Interviewer: The target is a putative PIN family toxin from a Planctomycetota toxin-antitoxin system: MRVVFDTNVLFSAFASRGLCEAVFEVCLASHELVLSKFILDELSRHLDRKARMSPKQSKEVIGFLKRHSILVEPLSLPAEACRDPQDVPILGTAVAGKAEVIVTGDKDLLDLGSFDGVEVLSPRAFYERLL

The starting binder is a nanobody: QVQLVETGGGLVQPGGSLRLSCAASGFTVEFSRMGWARQVPGKGLEWVSRIMFVGFIDYQDSVKGRFTISRDNAKSTVYLQMNSLKPEDTAVYYCAKEVYEDGEFVPLWGQGTQVTVSS

Predicted starting complex, target first:
């Protein structure tokens, strides 16, 4: 299936050892990761500020993601598509990439449940789907 | 089915070198957190080195500068080059793949390969 990970799920997958890393590994091996420049730019800023990574390591993470994902330009959507306008590009990425799922911990996105045929799942809900 | 098969162990004199290989199947090595651990006689199991799926590498302090972990993704193989071997490096060496289970990562082990460093 085609899956979008939001920025914070991706950050957790590289910055900590836990569920986000586990579902990310499964996605790389058996599914199709859909990303956008918006998500990668936001991730790059988080890796530079919040992770124990050198600039070289952060660049390698971004390069890895570019090589192993489908990169799309987010579909332009109304600001009202989500309660937090900063999440609209995540929805735009999913629609443009024909994603089936968005994996997120963001309550505003999770409260949507779905958007334009795209399911919105927590990392735990996605992991349980893969079982 | 995940399988890990270690080879390359043996008897070597202090200061010598060995190269361990771990042939992996049933998963994609490039997308996995893998490593080497060892069972030292009279001690518990201890990690030696790990390689993360973007290629980040950790070493136990006692082997830094002497041991090198690497992988060949096309051959589904992980290596441990062991140089300047010491008697205290004598152990059974295990290849490991970490899997997520019940809220944590746990290792899946191979069968192990004996390394003996002795005069």
């Amino acid at each position: 299936m085609r899956v979008v990970f939001d920025t914070n799920v991706l950050f957790s997958a590289f910055a900590s050892r836990g569920l986000c890393e586990a579902v990310f590994e499964v996605c790389l091996a058996s599914h199709e990761l859909v990303l956008s420049k918006f998500i990668l730019d936001e991730l790059s800023r988080h890796l530079d500020r919040k992770a124990r990574m050198s600039p070289k390591q952060s660049k390698e993470v971004i390069g890895f993601l570019k090589r192993h994902s489908i990169l799309v330009e987010p579909l332009s959507l109304p600001a009202e598509a989500c309660r937090d306008p900063q999440d609209v590009p995540i929805l735009g990425t999913a629609v443009a990439g024909k994603a089936e799922v968005i994996v997120t911990g963001d309550k505003d996105l999770l409260d949507l449940g779905s958007f334009d045929g795209v399911e919105v799942l927590s990392p735990r809900a996605f992991y349980e789907r893969l079982l | 089915q995940v399988q890990l098969v270690e080879t390359g162990g043996g008897l070597v004199q202090p200061g010598g070198s060995l190269r361990l290989s771990c042939a992996a199947s049933g998963f994609t090595v490039e997308f996995s957190r893998m490593g080497w651990a060892r069972q030292v006689p009279g001690k518990g199991l201890e990690w030696v080195s790990r390689i993360m799926f973007v290629g980040f590498i950790d070493y136990q302090d006692s082997v830094k500068g002497r041991f090198t972990i690497s992988r060949d993704n096309a051959k589904s193989t992980v290596y441990l080059q062991m140089n300047s071997l010491k008697p205290e490096d004598t152990a059974v060496y295990y290849c490991a793949k970490e899997v997520y289970e019940d809220g944590e990562f746990v290792p899946l082990w191979g069968q192990g390969t004996q390394v003996t460093v002795s005069s």

Where do they meet?

Designer: On a mostly helical surface. The target offers a hydrophobic patch around Phe14, Phe24, Leu28 and Phe64, along with charged Arg17, Glu21 and Glu25. The binder's Phe31 and Phe53 cover the patch, while its Ser32, Arg33, Lys97 and Glu98 meet the charges. Numbering runs sequentially along each chain, without an antibody scheme. All structures and binding changes here are computed, and none is confirmed by measurement.

Interviewer: With that binder as the parent sequence, what does S32M+R33H do in CDR1?

Designer: Predicted affinity decreases. Met32 rests against target Glu25 without serine's hydrogen bond, and His33 gives up arginine's salt bridge to target Glu21 while hydrogen bonding to Arg17. The binder also shifts. Poorer pairing with the two acids is a plausible cause, though the substitutions' effects cannot be separated.

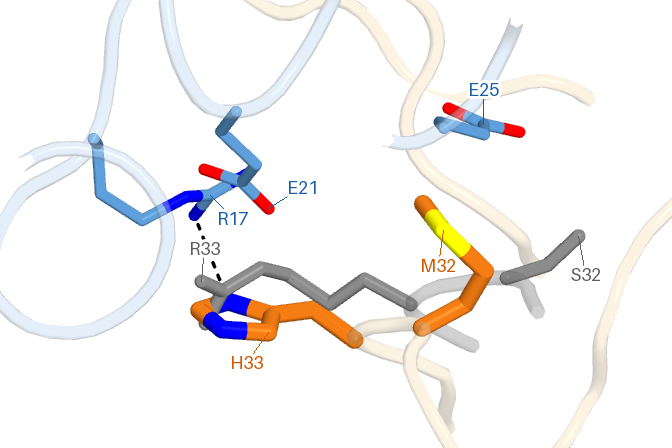
S32M+R33H is shown with old side chains in gray, new ones in orange, and target Arg17, Glu21 and Glu25 in blue. Each close-up shows one of several predicted models, with close polar atoms joined by dashes; the discussion ignores those that don't recur across predictions.

Interviewer: What about S32K+R50D?

Designer: This design is predicted to bind far worse. In the parent sequence, Ser32 hydrogen bonds to target Glu25, while Arg50 in CDR2 has no consistent partner. The variant cannot be placed reliably on the target, so there are no new contacts to explain the drop.

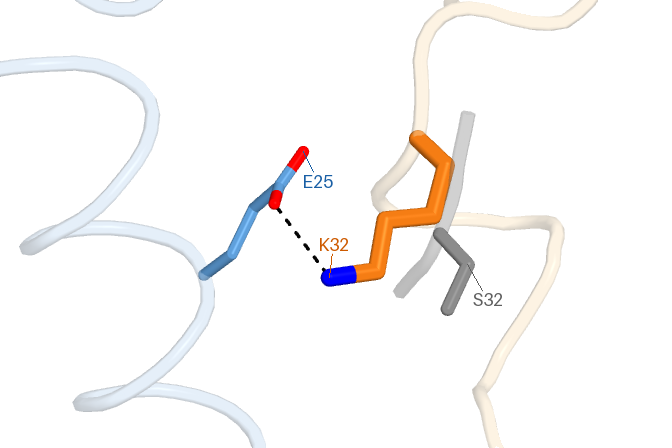
S32K is shown beside target Glu25.

Interviewer: How does E30R+V54P fare?

Designer: Predicted affinity decreases sharply. Glu30 in CDR1 hydrogen bonds to target His68, which arginine only grazes. In CDR2, Pro54 keeps valine's contacts with target Phe14 and Phe64 and adds Val61. Target Arg17 loses binder Arg33 and Glu98 and bonds to the binder's Phe53 backbone instead. The disturbed polar contacts may outweigh the added packing.

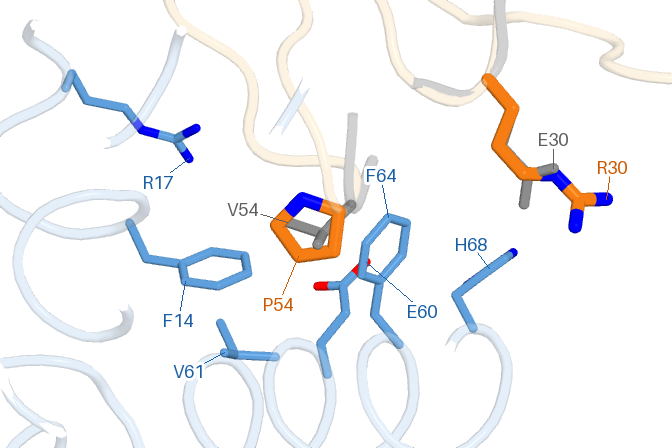
E30R+V54P appears with target Phe14, Arg17, Val61, Phe64 and His68.

Interviewer: And T28I+V54P?

Designer: It is predicted to bind better and becomes the parent sequence. Thr28 in CDR1 has no stable contact, whereas isoleucine meets target Leu28, a natural hydrophobic match. The binder repositions, bringing Pro54 against target Met53, Gln57 and Val61, with a backbone hydrogen bond to Gln57. Binder Glu30 now lies against target Phe64 and forms a salt bridge with Arg67. Since V54P is also in the previous design, the accompanying substitution seems to matter, but neither change here is isolated.

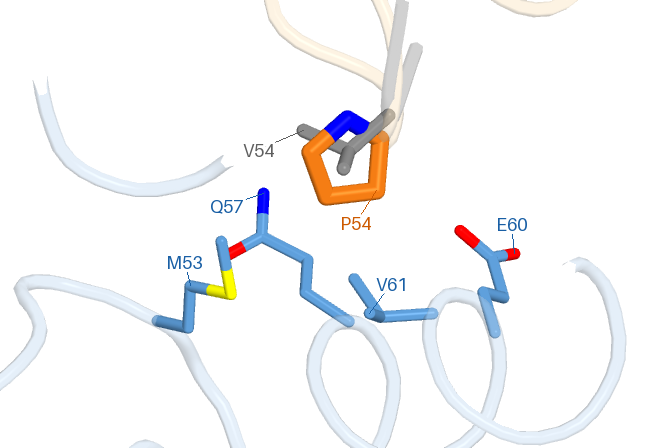
V54P is shown near target Met53, Gln57, Glu60 and Val61, with the old binder laid onto the new pose.

Interviewer: What happens with I28W+P54I?

Designer: There is a large decrease in predicted affinity. Trp28 keeps contact with target Leu28, hydrogen bonds to its backbone and reaches His68. Ile54 touches the same residues as proline but loses the backbone bond to target Gln57. These modest differences do not explain so large a loss.

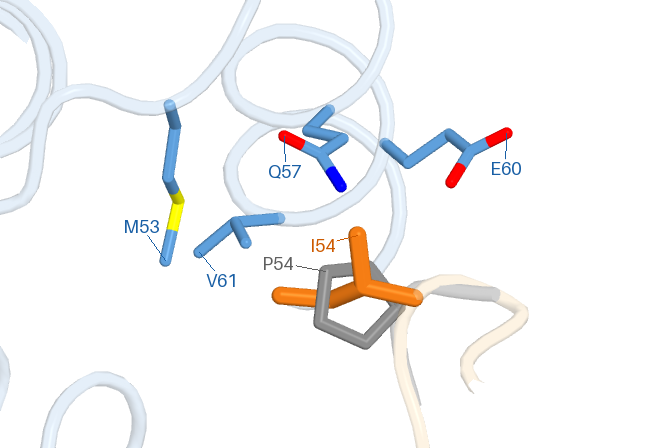
P54I appears with target Met53, Gln57, Glu60 and Val61.

Interviewer: What does S32R do alone?

Designer: The design is predicted to bind worse. Arginine replaces serine's hydrogen bond to target Glu25 with salt bridges to both Glu21 and Glu25, but neighboring binder Arg33 no longer packs against Glu21. The charges match, so the difficulty may be fitting a long side chain where a small one already serves.

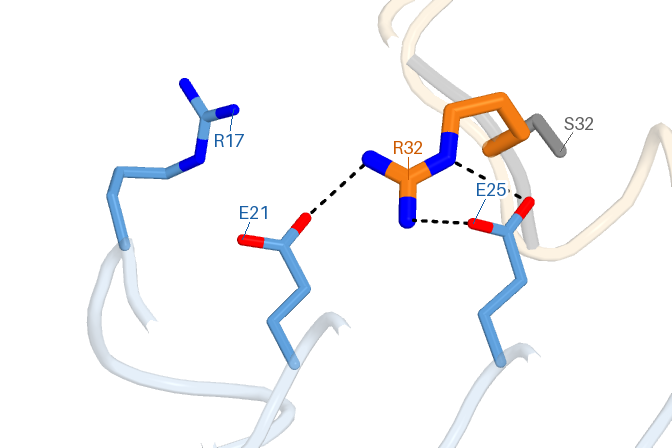
S32R is shown among target Arg17, Glu21 and Glu25.

Interviewer: And E30Q?

Designer: Predicted affinity decreases. Glutamine stays against target Phe64 and hydrogen bonds to Glu60, but the salt bridge to Arg67 disappears, as does binder Pro54's backbone bond. Glutamine is close to glutamate in size and shape, which suggests that the negative charge is useful here.

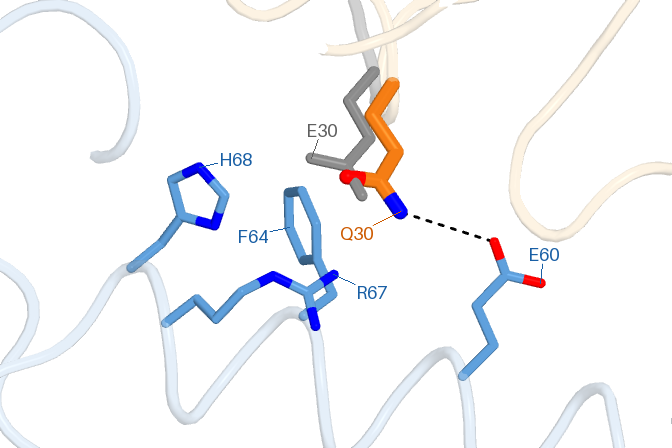
E30Q appears with target Glu60, Phe64, Arg67 and His68.

Interviewer: In CDR3, what comes of Y100M+F105I?

Designer: That pair is predicted to bind worse. Tyr100 covers target Gly18, Leu19, Ala22 and Tyr127, of which methionine keeps only Gly18 and Ala22. Phe105 lies across target Arg17, Gly18 and Glu21, while isoleucine just brushes Arg17. Binder Pro54's backbone bond also goes. Broad rings probably cover this surface more fully than aliphatic side chains can.

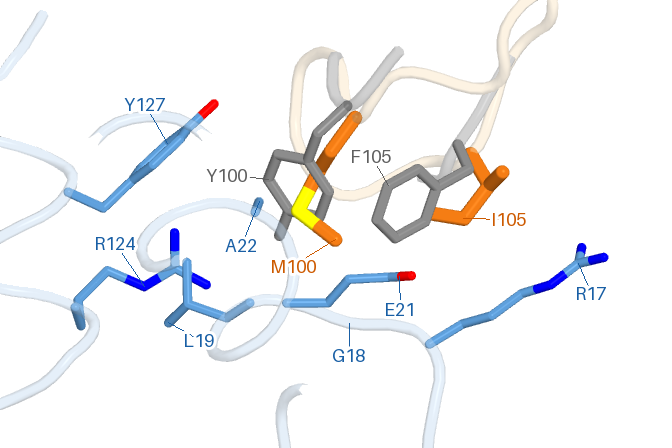
Y100M+F105I is shown with target Arg17, Gly18, Leu19, Glu21, Ala22 and Tyr127.

Interviewer: How about E98W, in the same loop?

Designer: Predicted affinity is essentially unchanged, and the parent sequence stays. The salt bridge to target Arg17 is lost, and tryptophan finds no lasting partner. Binder Phe105 trades contact with target Arg17 for Ala22. The bridge may contribute little overall, as often happens when water competes for both charges.

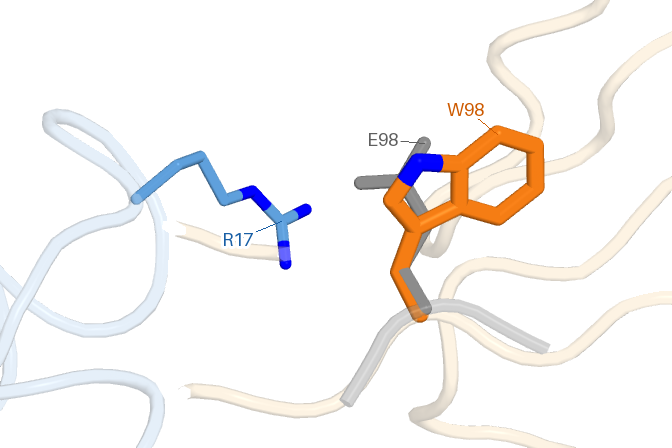
E98W appears with target Arg17.

Interviewer: What is the effect of F53G in CDR2?

Designer: Predicted affinity decreases. Phe53 sits against target Phe14, Glu60, Val61 and Phe64, and glycine keeps none of those contacts. Binder Pro54 moves from target Met53 and Gln57 toward Glu60 and Phe64, but apparently cannot replace the ring's hydrophobic packing. Glycine may also loosen the loop.

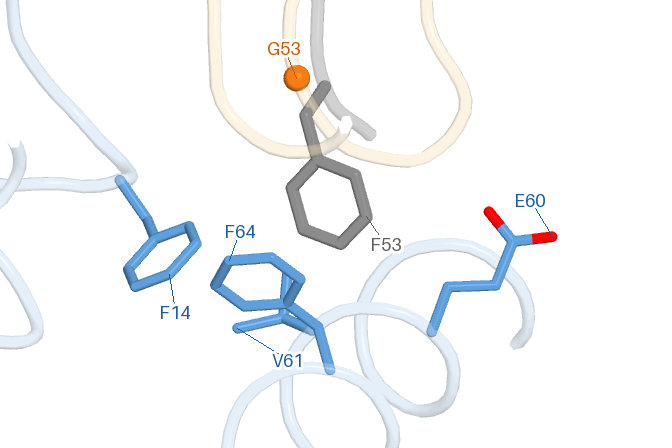
F53G is shown with target Phe14, Glu60, Val61 and Phe64.

Interviewer: And I57T, also in CDR2?

Designer: Predicted affinity increases, so I57T joins T28I+V54P in the parent sequence. Neither isoleucine nor threonine makes sustained contact with the target. Elsewhere, binder Pro54 gains target Glu60 while losing Met53 and the backbone bond to Gln57, and binder Arg33 loses packing against target Glu21. The contacts do not explain the gain, although they suggest that Pro54's backbone bond is dispensable.

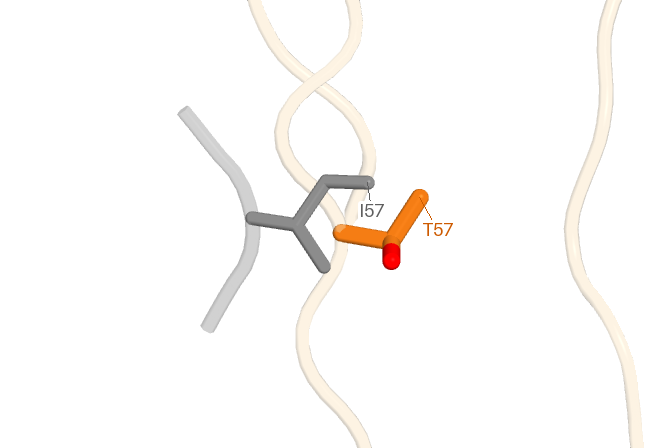
I57T is shown with no target residue close enough to draw.

Interviewer: What does F27W+F31A do in CDR1?

Designer: It is predicted to bind much worse. Either ring at position 27 only skims target Glu25 and Ala29. Phe31, however, nestles among target Phe14, Glu21, Phe24, Glu25, Leu28 and Phe64, and alanine retains only Phe64. Leaving that largely hydrophobic surface uncovered is the likeliest cause, though a cost from Trp27 cannot be excluded.

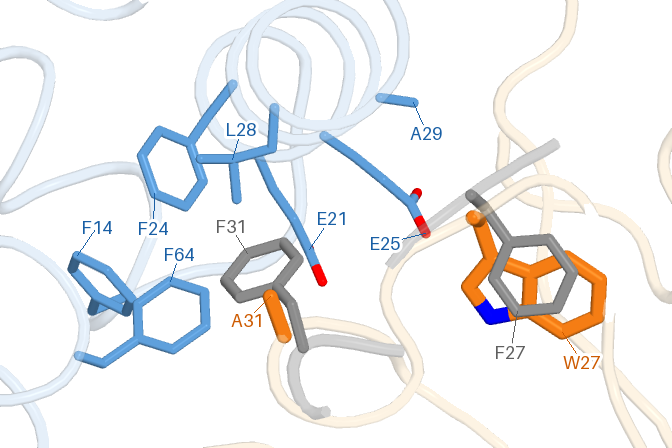
F27W+F31A appears with target Phe14, Phe24, Glu25, Leu28, Ala29 and Phe64.

Interviewer: How does S32N+F105Y compare?

Designer: Predicted affinity decreases greatly. Asn32 touches target Glu25 without serine's hydrogen bond. Tyr105 exchanges phenylalanine's packing for hydrogen bonds to target Glu21 and the Gly18 backbone. Meanwhile, binder Arg33 and Glu98 lose their salt bridges to target Glu21 and Arg17. The new bonds seem to come at the expense of an existing polar network.

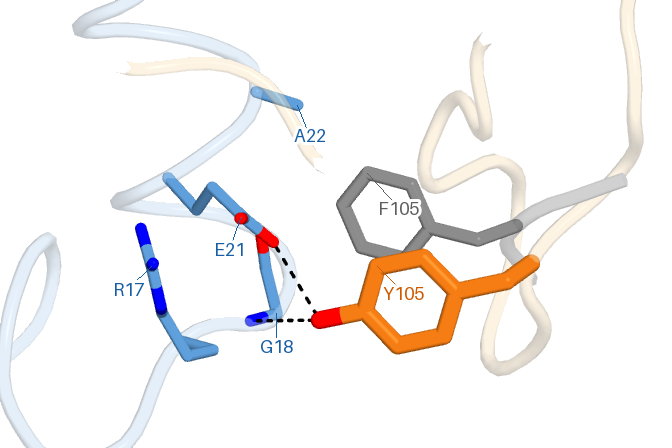
F105Y is shown with target Arg17, Gly18, Glu21 and Ala22.

Interviewer: What about E30R by itself?

Designer: This design is predicted to bind far worse. Glu30 contacts target Phe64 and pairs with Arg67, whereas the arginine variant has no dependable bound arrangement. Repulsion from Arg67 is a reasonable inference, and it fits the milder loss with neutral glutamine.

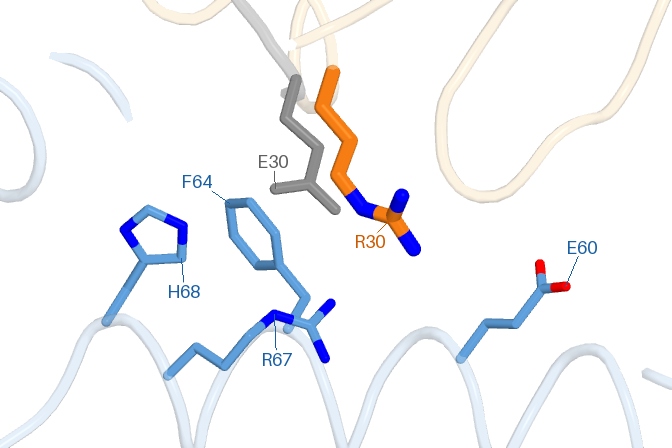
E30R appears with target Glu60, Phe64, Arg67 and His68.

Interviewer: And E30R+P54N?

Designer: Again, predicted affinity decreases steeply. The substitutions remove the acid that pairs with target Arg67 and the proline that rests on target Glu60. The variant's placement is too uncertain to read contacts from. Asparagine does not rescue the charge reversal, and its own effect is unclear.

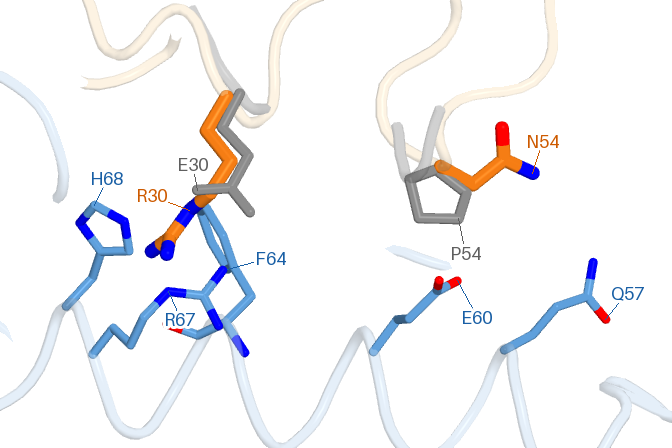
E30R+P54N is laid onto the earlier design's pose, near target Gln57, Glu60, Phe64, Arg67 and His68.

Interviewer: What happens with E30Q+F105Y?

Designer: The combination is predicted to bind much worse. Gln30 keeps target Phe64 but loses the bridge to Arg67. Tyr105 again hydrogen bonds to target Gly18 and Glu21, and the salt bridges of binder Arg33 and Glu98 again vanish. That recurrence suggests the added hydroxyl disturbs the network, although neither design tests F105Y alone.

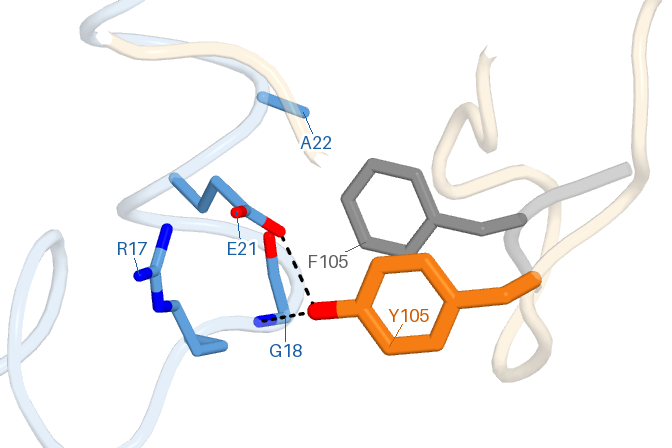
F105Y appears beside target Arg17, Gly18, Glu21 and Ala22.

Interviewer: And E30W+S32L?

Designer: Predicted affinity decreases by a wide margin. Trp30 touches target Phe64 but cannot form the salt bridge to Arg67. Leu32 makes a backbone hydrogen bond with target Glu25 and spreads onto Phe14, Glu21 and Phe24, the very residues that binder Phe31 loses. Leucine appears to compete with its neighbor for the same space.

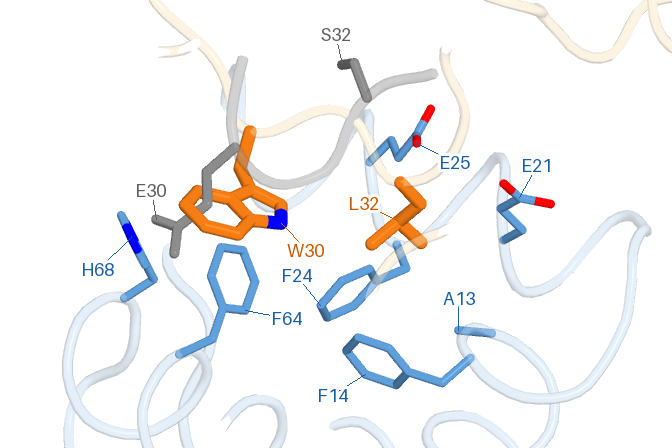
E30W+S32L is shown with target Phe14, Glu21, Phe24, Glu25 and Phe64.

Interviewer: Which design comes out best overall?

Designer: The one carrying T28I+V54P+I57T, which is predicted to bind far better than the starting nanobody and has a confidently modelled interface.

Its sequence is: QVQLVETGGGLVQPGGSLRLSCAASGFIVEFSRMGWARQVPGKGLEWVSRIMFPGFTDYQDSVKGRFTISRDNAKSTVYLQMNSLKPEDTAVYYCAKEVYEDGEFVPLWGQGTQVTVSS

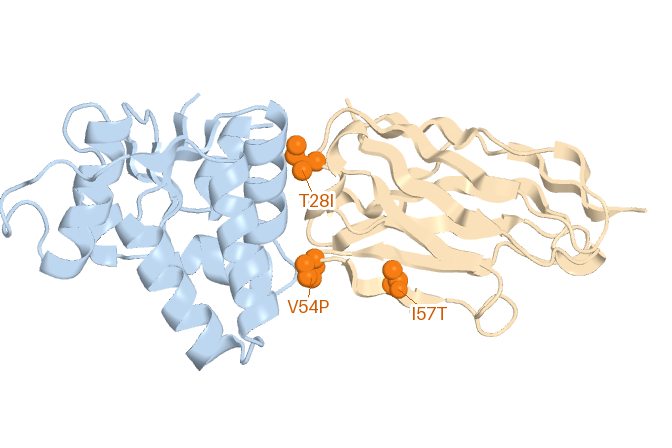
The whole final complex shows the target in pale blue and the binder in pale orange, with side chains that differ from the start as orange spheres.

Interviewer: What does this target want from a binder?

Designer: The predictions favor an aromatic center with well-matched polar residues around it. Binder Phe31 and Phe53 cover the hydrophobic patch around target Phe14 and Phe64, and Ile28 extends that packing across target Leu28, Phe64 and His68. Binder Tyr100 and Phe105 supply broad rings for the surface around target Gly18.

Among the polar positions, they favor an acid at 30 facing target Arg67 and a small hydrogen-bonding serine at 32 facing target Glu25. Positive Arg33 and Lys97 pair with target Glu21 and Glu25, though Lys97 is never varied, while binder Glu98 looks replaceable. Pro54 and Thr57 are worth keeping, even though proline's own share is unresolved and threonine's benefit is unexplained.

The predictions argue against neutralizing or reversing the charge at 30, enlarging 32, or stripping away the interface rings. Less directly, they also disfavor a hydroxyl on the ring at 105. On this surface, a new contact needs to be weighed against the contacts its neighbors lose.